# Editing a minibinder against QueD

The target is 6-carboxytetrahydropterin synthase QueD from Thermoprotei, possibly a single domain of it.

Target sequence: MGATGLRTCISVKSRFIAGHRVPENLSQKCSKIHGHNYLVRVKVCVDGSTPWVMDLDELSKAVNTLLEPLDHSYILSEGQEDIAGAKNVRLPIKIASAEELSRWIYESLENMGIKGLSEVEVCETEDYCASYGE

Starting binder, 64 residues: SMEITIGTKKLSDKEQEELAQEYIDFMEEMGEEARLFLENAAENSKKAGNTIRYQILKEYLESR

Structure prediction before any mutation:
């Protein structure tokens, strides 16, 4: 934190459409293929006295490069079987949930070299979002 | 590290019908934004020899 405890932040949003299933024991309804228009918001912060965070186009490009393979795919957790006839994207996550996606995106952006990463938020609907960070 | 695959499993006739209906239900829920999902599923079904699923999806897409 800076001297005032205030921070200067920027955010980038990206969207993609994907399907997923959750284990039947967690939700009977969502054990069939279910789809969302995902909204991802990525927040990067620096000390509040700083007049510049980072190039917004650079942040946006990193986010979109990471998320592009997920668009129009089925997102699978580590242990799920492939969905026949689908583009399957298997992630190192335990459940294909918004919570696990937010964490995976956060960690992936850190590994890509994004500094000052504060929060990743993943929304499955207007009413349901999960976040990882601060 | 993500792993990207195309599902190529040959399905029983019953599985083909059930999974075709599941995709149709997905498109009814999502609307035209899901069209590419069904187009890809139809094409991949054809390539994998799941011709029942292919025909169901193709006819549905043409009816929209």
């Amino acid at each position: 934190m800076g001297a005032t405890g205030l921070r200067t932040c920027i955010s980038v949003k990206s969207r993609f459409i994907a399907g997923h299933r959750v284990p039947e024991n967690l939700s009977q309804k969502c054990s069939k293929i279910h789809g969302h228009n995902y909204l991802v918001r990525v927040k990067v912060c620096v000390d509040g006295s700083t007049p510049w965070v980072m190039d917004l186009d650079e942040l946006s490009k990193a986010v979109n490069t990471l998320l592009e393979p997920l668009d129009h795919s089925y997102i699978l957790s580590e242990g799920q079987e492939d969905i026949a006839g689908a583009k399957n994207v298997r992630l190192p996550i335990k459940i294909a949930s918004a919570e696990e996606l937010s964490r995976w995106i956060y960690e992936s952006l850190e590994n890509m070299g994004i500094k000052g990463l504060s929060e990743v938020e993943v929304c499955e609907t207007e009413d349901y979002c999960a976040s990882y960070g601060e | 590290s993500m792993e990207i695959t195309i599902g190529t499993k040959k399905l029983s006739d019953k599985e083909q019908e059930e999974l075709a209906q599941e995709y149709i239900d997905f498109m009814e829920e999502m609307g035209e934004e899901a069209r590419l999902f069904l187009e890809n599923a139809a094409e991949n079904s054809k390539k994998a020899g799941n011709t029942i699923r292919y025909q169901i999806l193709k006819e549905y897409l043409e009816s929209r």

All structures and binding effects here come from computation, not measurement.

The binder has one strand and three helices. Its strand pairs with the target through backbone hydrogen bonds from Glu3, Thr5 and Gly7, while Met2 lies against target Pro69, Val89, Leu91 and Trp104. The first helix reaches target Arg21 and Ile33 to His36, the second lies along target His72 to Tyr74 and Gly85, and the third touches target Ala84.

Every edit is to the binder. Each variant is built on and compared with the incumbent, the best design so far.

## 1. Ile6, Glu29 and Phe37

Variant: Ile6 to Ala, Glu29 to Ser and Phe37 to Tyr; predicted classification: affinity-reducing. No reliable bound structure emerges. In the incumbent, strand residue Ile6 rests on target Lys87, and Glu29 in the first helix grazes target His34. Phe37 in the second helix covers target Ile17, Ala18 and His72 to Tyr74. Lost strand packing or a poorly accommodated hydroxyl could be responsible.

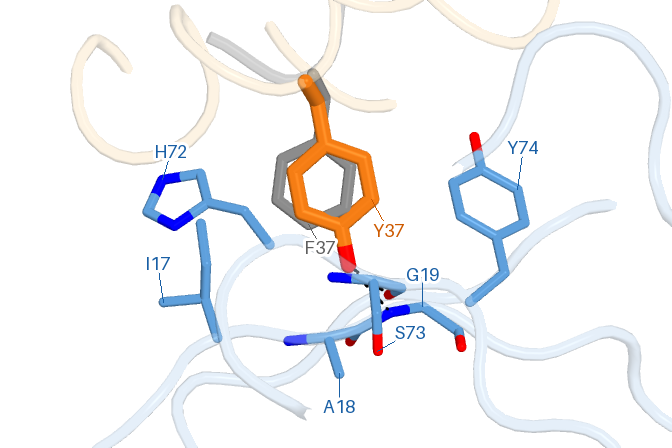
Phe37 to Tyr near target Ile17, Ala18 and His72 to Tyr74, with the old side chain gray, the new one orange and target residues blue. Here and below, any dashes link polar atoms that lie close in one sampled model; some don't hold up in repeat predictions, and the text doesn't count them.

## 2. Leu19, Asn40 and Ala41

If Leu19 to Lys, Asn40 to Gln and Ala41 to Gln are made, the binder is predicted to bind much worse. Leu19, in the first helix, has no stable contact; the other two, in the second, skim target Gly85. The variant's placement is uncertain, but longer polar side chains may crowd the target backbone.

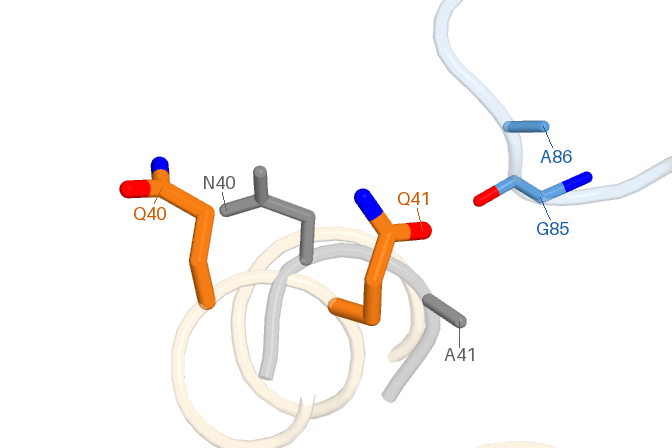
Ala41 to Gln and Asn40 to Gln near target Gly85 and Ala86, overlaid on the incumbent's pose.

## 3. Phe26, Leu36 and Phe37

Should Phe26 to Tyr, Leu36 to Pro and Phe37 to Asp be made, predicted recognition deteriorates sharply, leaving no dependable pose. Phe26 in the first helix normally covers target Ile33 to Gly35, and Leu36 meets target His72. Proline may disrupt the second helix, while aspartate puts charge where a ring packed.

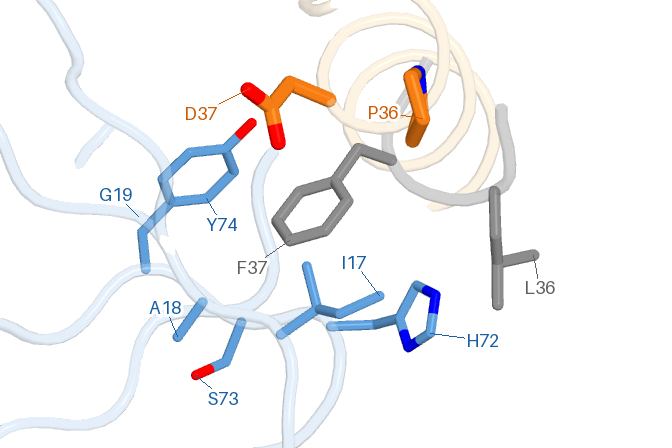
Phe37 to Asp and Leu36 to Pro near target Ile17, Ala18 and His72 to Tyr74.

## 4. Lys9, Glu22 and Glu33

Variant: Lys9 to Asp, Glu22 to Ile and Glu33 to Lys; predicted classification: affinity-neutral. Loop position 9 stays clear of the target. In the first helix, Ile22 gives up a salt bridge to target Arg21 and a hydrogen bond to the target Ile33 backbone, lying instead against target Cys30 and Ile33. In the second, Lys33 loses hydrogen bonds to target Asn37 and His72 but still touches Asn37. Binder Met30 leaves target His36. New packing may offset the lost bonds, and the incumbent stays.

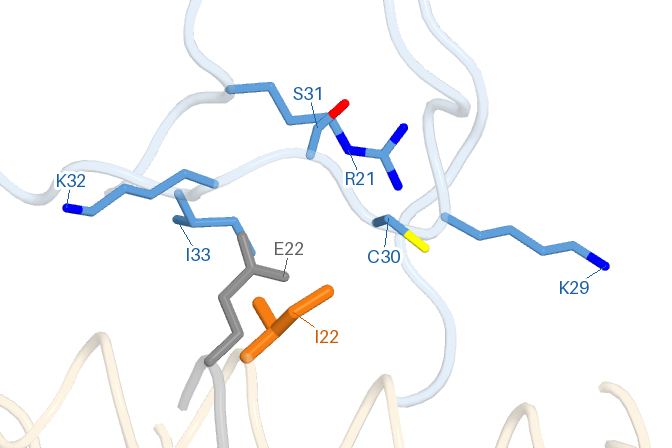
Glu22 to Ile near target Arg21, Cys30 and Ile33.

## 5. Thr5, Lys9 and Leu19

With Thr5 to His, Lys9 to Ile and Leu19 to Asp, the binder is expected to bind worse. His5 keeps the hydrogen bonds to target Asp82 and Asn88 and adds packing on both. Ile9 brushes target Ala84, and Asp19 gains a salt bridge to target Arg21. Binder Glu22 loses its bond to the target Ile33 backbone, but overall the contacts do not explain the decline.

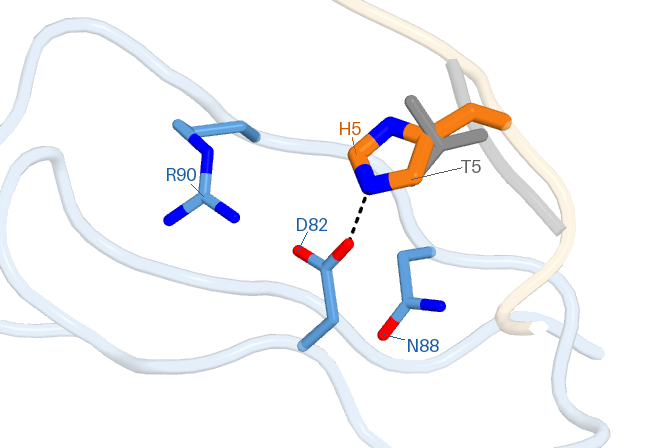
Thr5 to His near target Asp82, Asn88 and Arg90.

## 6. Glu3, Ile4 and Glu22

Should Glu3 become Leu, Ile4 become Asn and Glu22 become Met, modelled recognition falls steeply, with no trustworthy pose. Glu3 pairs with target Arg90 through its backbone, and Glu22 has already proved replaceable. Suspicion falls on Ile4, whose branched side chain suits a strand and rests on target Lys87; asparagine is polar and a poorer strand former.

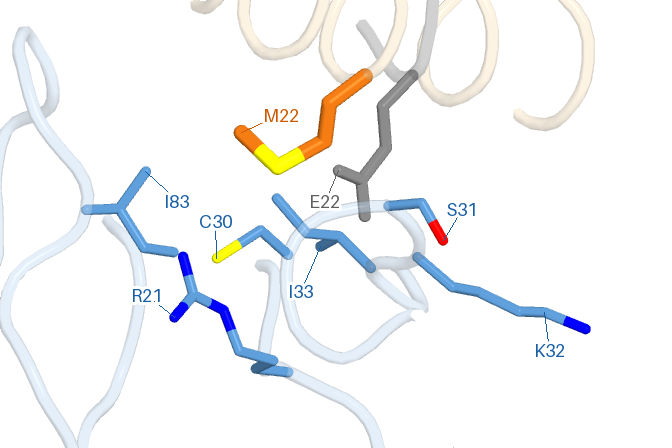
Glu22 to Met near target Arg21, Cys30 and Ile33.

## 7. Met2, Ile4 and Glu22

Variant: Met2 to Asp, Ile4 to Thr and Glu22 to Leu; predicted classification: strongly affinity-reducing. The binder finds no convincing placement. Aspartate probably suits the hydrophobic patch around Met2 poorly, and threonine keeps Ile4's branching but offers less nonpolar surface to target Lys87.

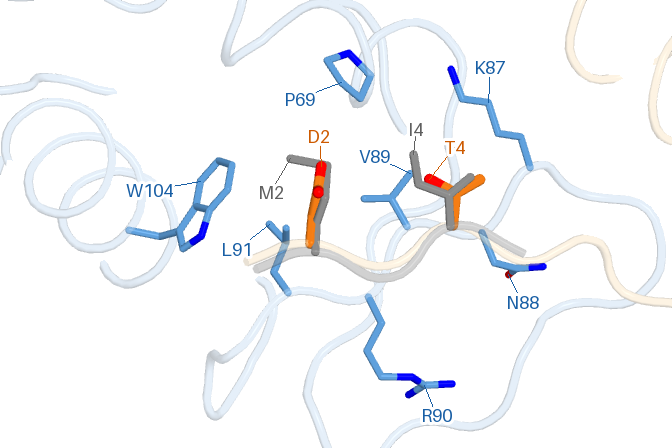
Met2 to Asp and Ile4 to Thr near target Pro69, Lys87, Val89, Leu91 and Trp104.

## 8. Glu3, Phe26 and Asn44

If Glu3 to Asp, Phe26 to Tyr and Asn44 to Gln are made, predicted binding is worse and the pose uncertain. Asn44 in the second helix hydrogen-bonds to the target Gly85 backbone, and glutamine may overreach. The added hydroxyl at position 26, or aspartate's weak strand preference, could also contribute.

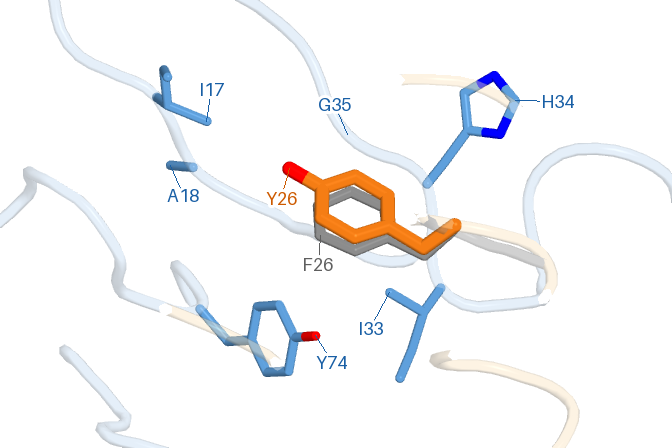
Phe26 to Tyr near target Ile33, His34 and Gly35, overlaid on the incumbent's pose.

## 9. Glu22, Tyr23 and Glu33

Should Glu22 to Leu, Tyr23 to Trp and Glu33 to His be made, recognition is expected to deteriorate. No reliable complex results. Both glutamates were replaced harmlessly in variant 4, which points tentatively to Tyr23 in the first helix: it touches target Tyr74, and tryptophan may be too bulky.

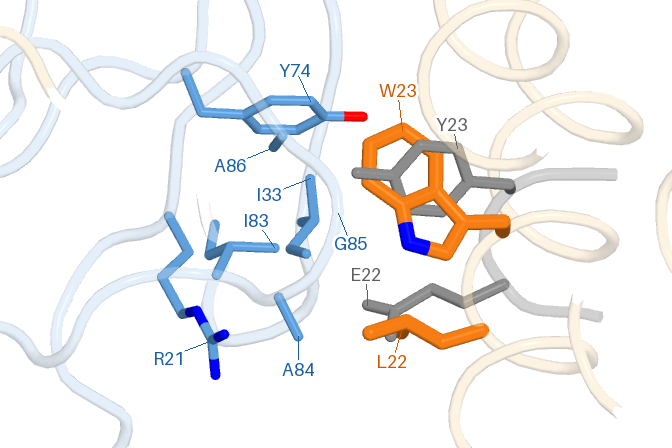
Tyr23 to Trp and Glu22 to Leu near target Arg21, Ile33 and Tyr74.

## 10. Glu3, Ile4 and Leu11

Variant: Glu3 to Gln, Ile4 to His and Leu11 to Met; predicted classification: strongly affinity-reducing. The pose is unresolved. Glutamine is a mild change, as is methionine for the loop leucine beside target Ala84. A polar ring in place of Ile4's packing on target Lys87 seems the likelier cause.

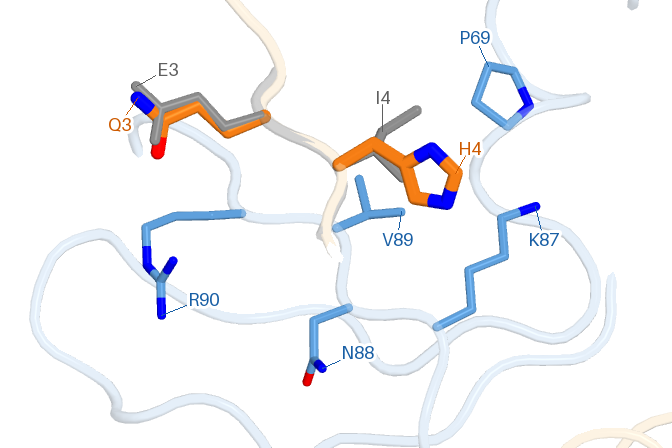
Ile4 to His and Glu3 to Gln near target Lys87 to Arg90.

## 11. Glu22, Tyr23 and Phe37

With Glu22 to Pro, Tyr23 to Gln and Phe37 to Gln, the binder is predicted to bind worse and has no settled position. Both rings that met target Tyr74 are gone, and proline may kink the first helix; these effects cannot be separated.

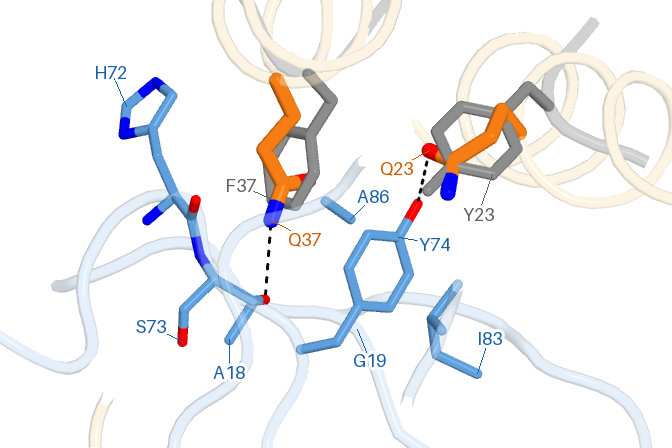
Phe37 to Gln and Tyr23 to Gln near target Ala18 and His72 to Tyr74.

## 12. Glu3, Gly7 and Glu22

Should Glu3 become Ile, Gly7 become Leu and Glu22 become Ala, computed recognition deteriorates greatly, without a dependable pose. Gly7 bonds backbone to backbone with target Gly85 and Ala86. That close approach may leave no room for leucine.

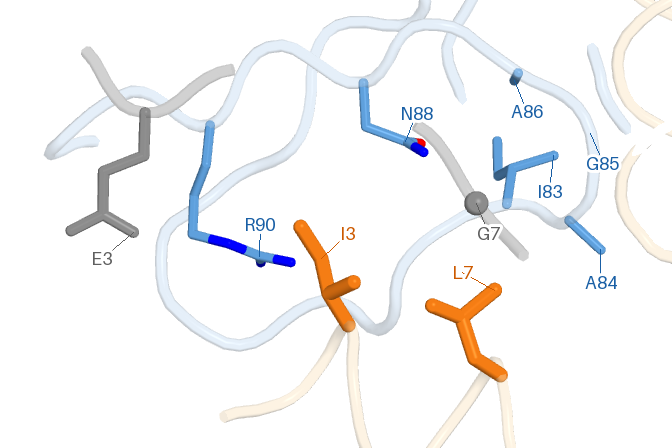
Gly7 to Leu and Glu3 to Ile near target Gly85, Ala86 and Arg90, overlaid on the incumbent's pose.

## 13. Glu3, Ile6 and Leu36

Variant: Glu3 to Asn, Ile6 to Leu and Leu36 to Val; predicted classification: affinity-neutral. Asn3 keeps the backbone bond to target Arg90, which needs no particular side chain. Leu6 and Val36 still meet target Lys87 and His72 respectively, so similar hydrophobic residues seem interchangeable here. The edits are not retained.

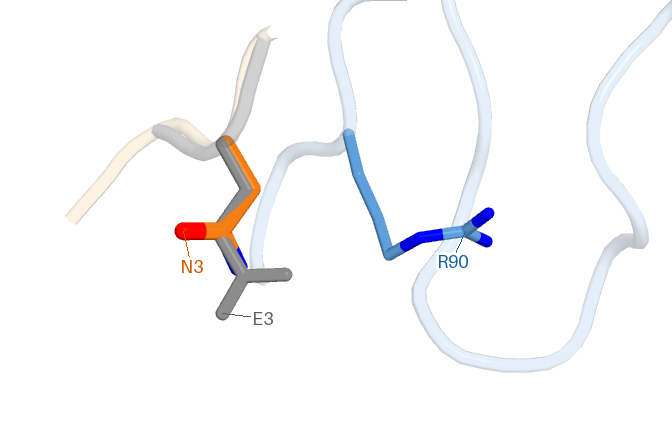
Glu3 to Asn beside target Arg90.

## 14. Glu3, Glu29 and Met30

If Glu3 to Asp, Glu29 to Asp and Met30 to Gly are made, modelled binding is worse, with no clear placement. Met30 in the first helix covers target Gly35 and His36. Glycine removes that side chain and may loosen the helix.

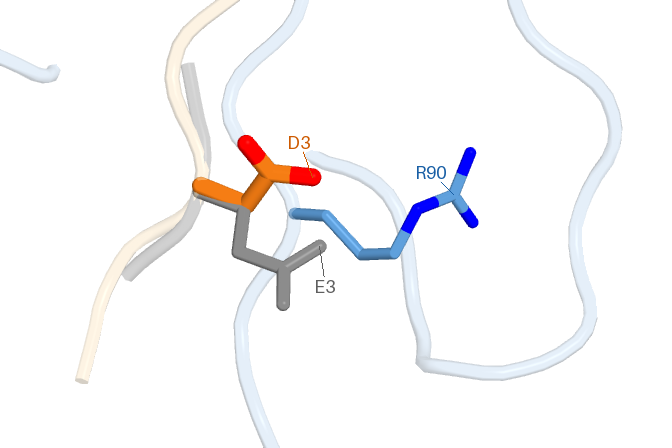
Glu3 to Asp beside target Arg90.

## 15. Met2, Glu22 and Phe37

Should Met2 to Asn, Glu22 to Lys and Phe37 to His be made, predicted recognition deteriorates severely and no credible pose remains. Two broadly packed hydrophobic residues become polar, and lysine puts a positive charge near target Arg21. Any of these could contribute.

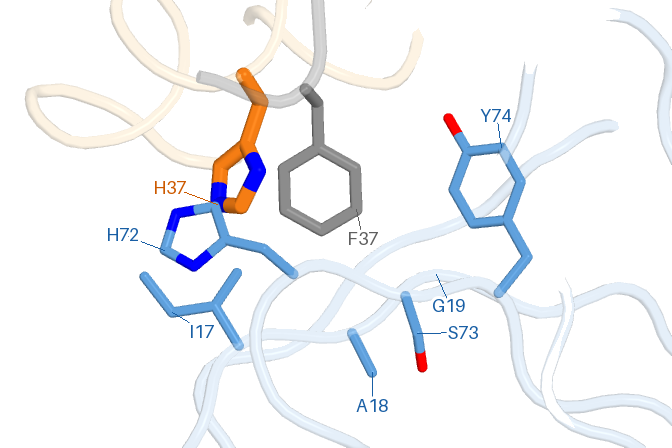
Phe37 to His near target Ile17, Ala18 and His72 to Tyr74, overlaid on the incumbent's pose.

## 16. Glu29, Met30 and Ala41

Variant: Glu29 to Asp, Met30 to Val and Ala41 to Val; predicted classification: affinity-enhancing. Asp29 remains marginal, now grazing target Gly35. Val30 keeps target Gly35 and His36 and adds Ile17, while Val41 rests on target Gly85 and Ala86, where alanine only skimmed Gly85.

Binder Phe26 gains target Ala18 and Gly19, binder Phe37 leaves target Ile17 and Ala18, and binder Tyr23 leaves target Tyr74. Compact hydrophobic side chains may let the helices settle better, though no edit is isolated. This variant becomes the incumbent.

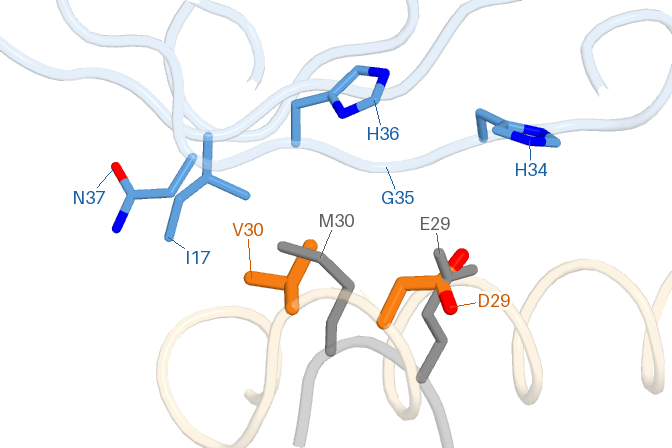
Met30 to Val and Glu29 to Asp near target Ile17, Gly35 and His36.

## 17. Leu36, Arg53 and Gln55

If Leu36 to Ile, Arg53 to Leu and Gln55 to Glu are made, the binder is predicted to bind much better. Ile36 keeps the contact with target His72. In the third helix, Leu53 gives up arginine's packing and hydrogen bond to target Ala84, and position 55 stays away from the target.

The gains appear elsewhere: binder Leu19 meets target Ala84, binder Tyr23 hydrogen-bonds to the target Ala86 backbone, and binder Phe26 touches target Ile33. Removing arginine may make room for the first helix, but that is an inference. All three edits carry forward.

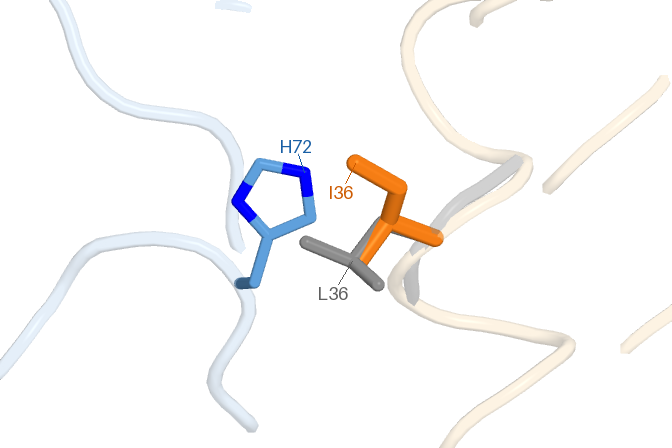
Leu36 to Ile beside target His72.

## 18. Leu19, Ile36 and Val41

Should Leu19 to Met, Ile36 to Glu and Val41 to Ala be made, recognition is expected to continue about unaltered. Met19 trades packing on target Ile83 and Ala84 for glancing contacts with target Arg21, Ile33 and Ala84. Glu36 still lies against target His72, and Ala41 keeps target Gly85 but loses Ala86. These positions appear to allow some latitude, and the incumbent stays.

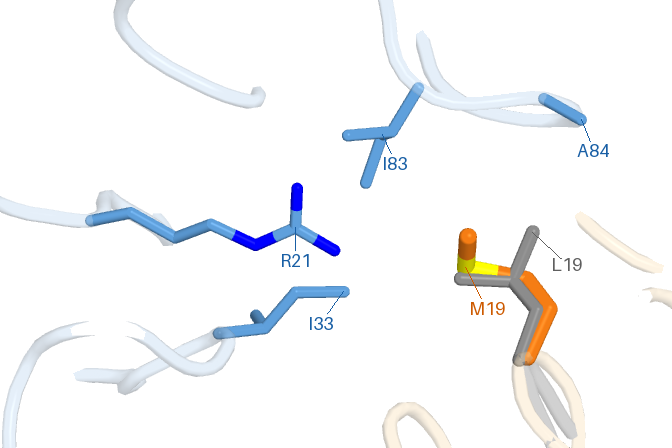
Leu19 to Met near target Arg21, Ile33, Ile83 and Ala84.

## The best design

Variant 17 is best overall, with a confidently modelled interface and much better predicted binding than the start. It carries Glu29 to Asp, Met30 to Val, Leu36 to Ile, Ala41 to Val, Arg53 to Leu and Gln55 to Glu.

Final sequence: SMEITIGTKKLSDKEQEELAQEYIDFMEDVGEEARIFLENVAENSKKAGNTILYEILKEYLESR

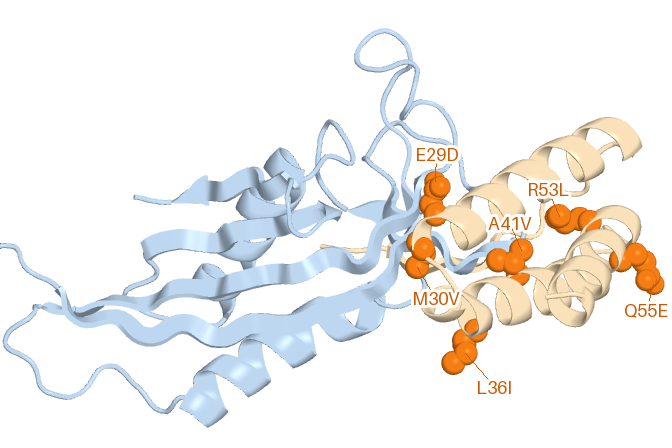
The final complex, with the target pale blue, the binder pale orange and side chains that differ from the start as orange spheres.

## What this target wants

Because edits came in groups, individual preferences are inferred. The predictions favor a binder strand paired along target Gly85 to Arg90, with Met2 on the hydrophobic patch, Ile4 and either Ile or Leu at position 6 against target Lys87, and glycine at position 7.

On the binder's helices, they favor Phe26 over target Ala18, Gly19, Ile33 and Gly35, and Phe37 against target His72, Ser73 and Ala86. Tyr23 and Asn44 supply hydrogen bonds to the target backbone at Ala84 to Ala86. Compact nonpolar residues suit positions 30 and 41, and Leu53 accompanies the largest gain. Positions 3, 22, 33 and 36 accept some variety.

The predictions disfavor polar replacements at binder positions 2, 4, 26 and 37, charge at 19, bulk at 7, glycine at 30 and proline within the helices. An added salt bridge alone does not ensure better predicted binding.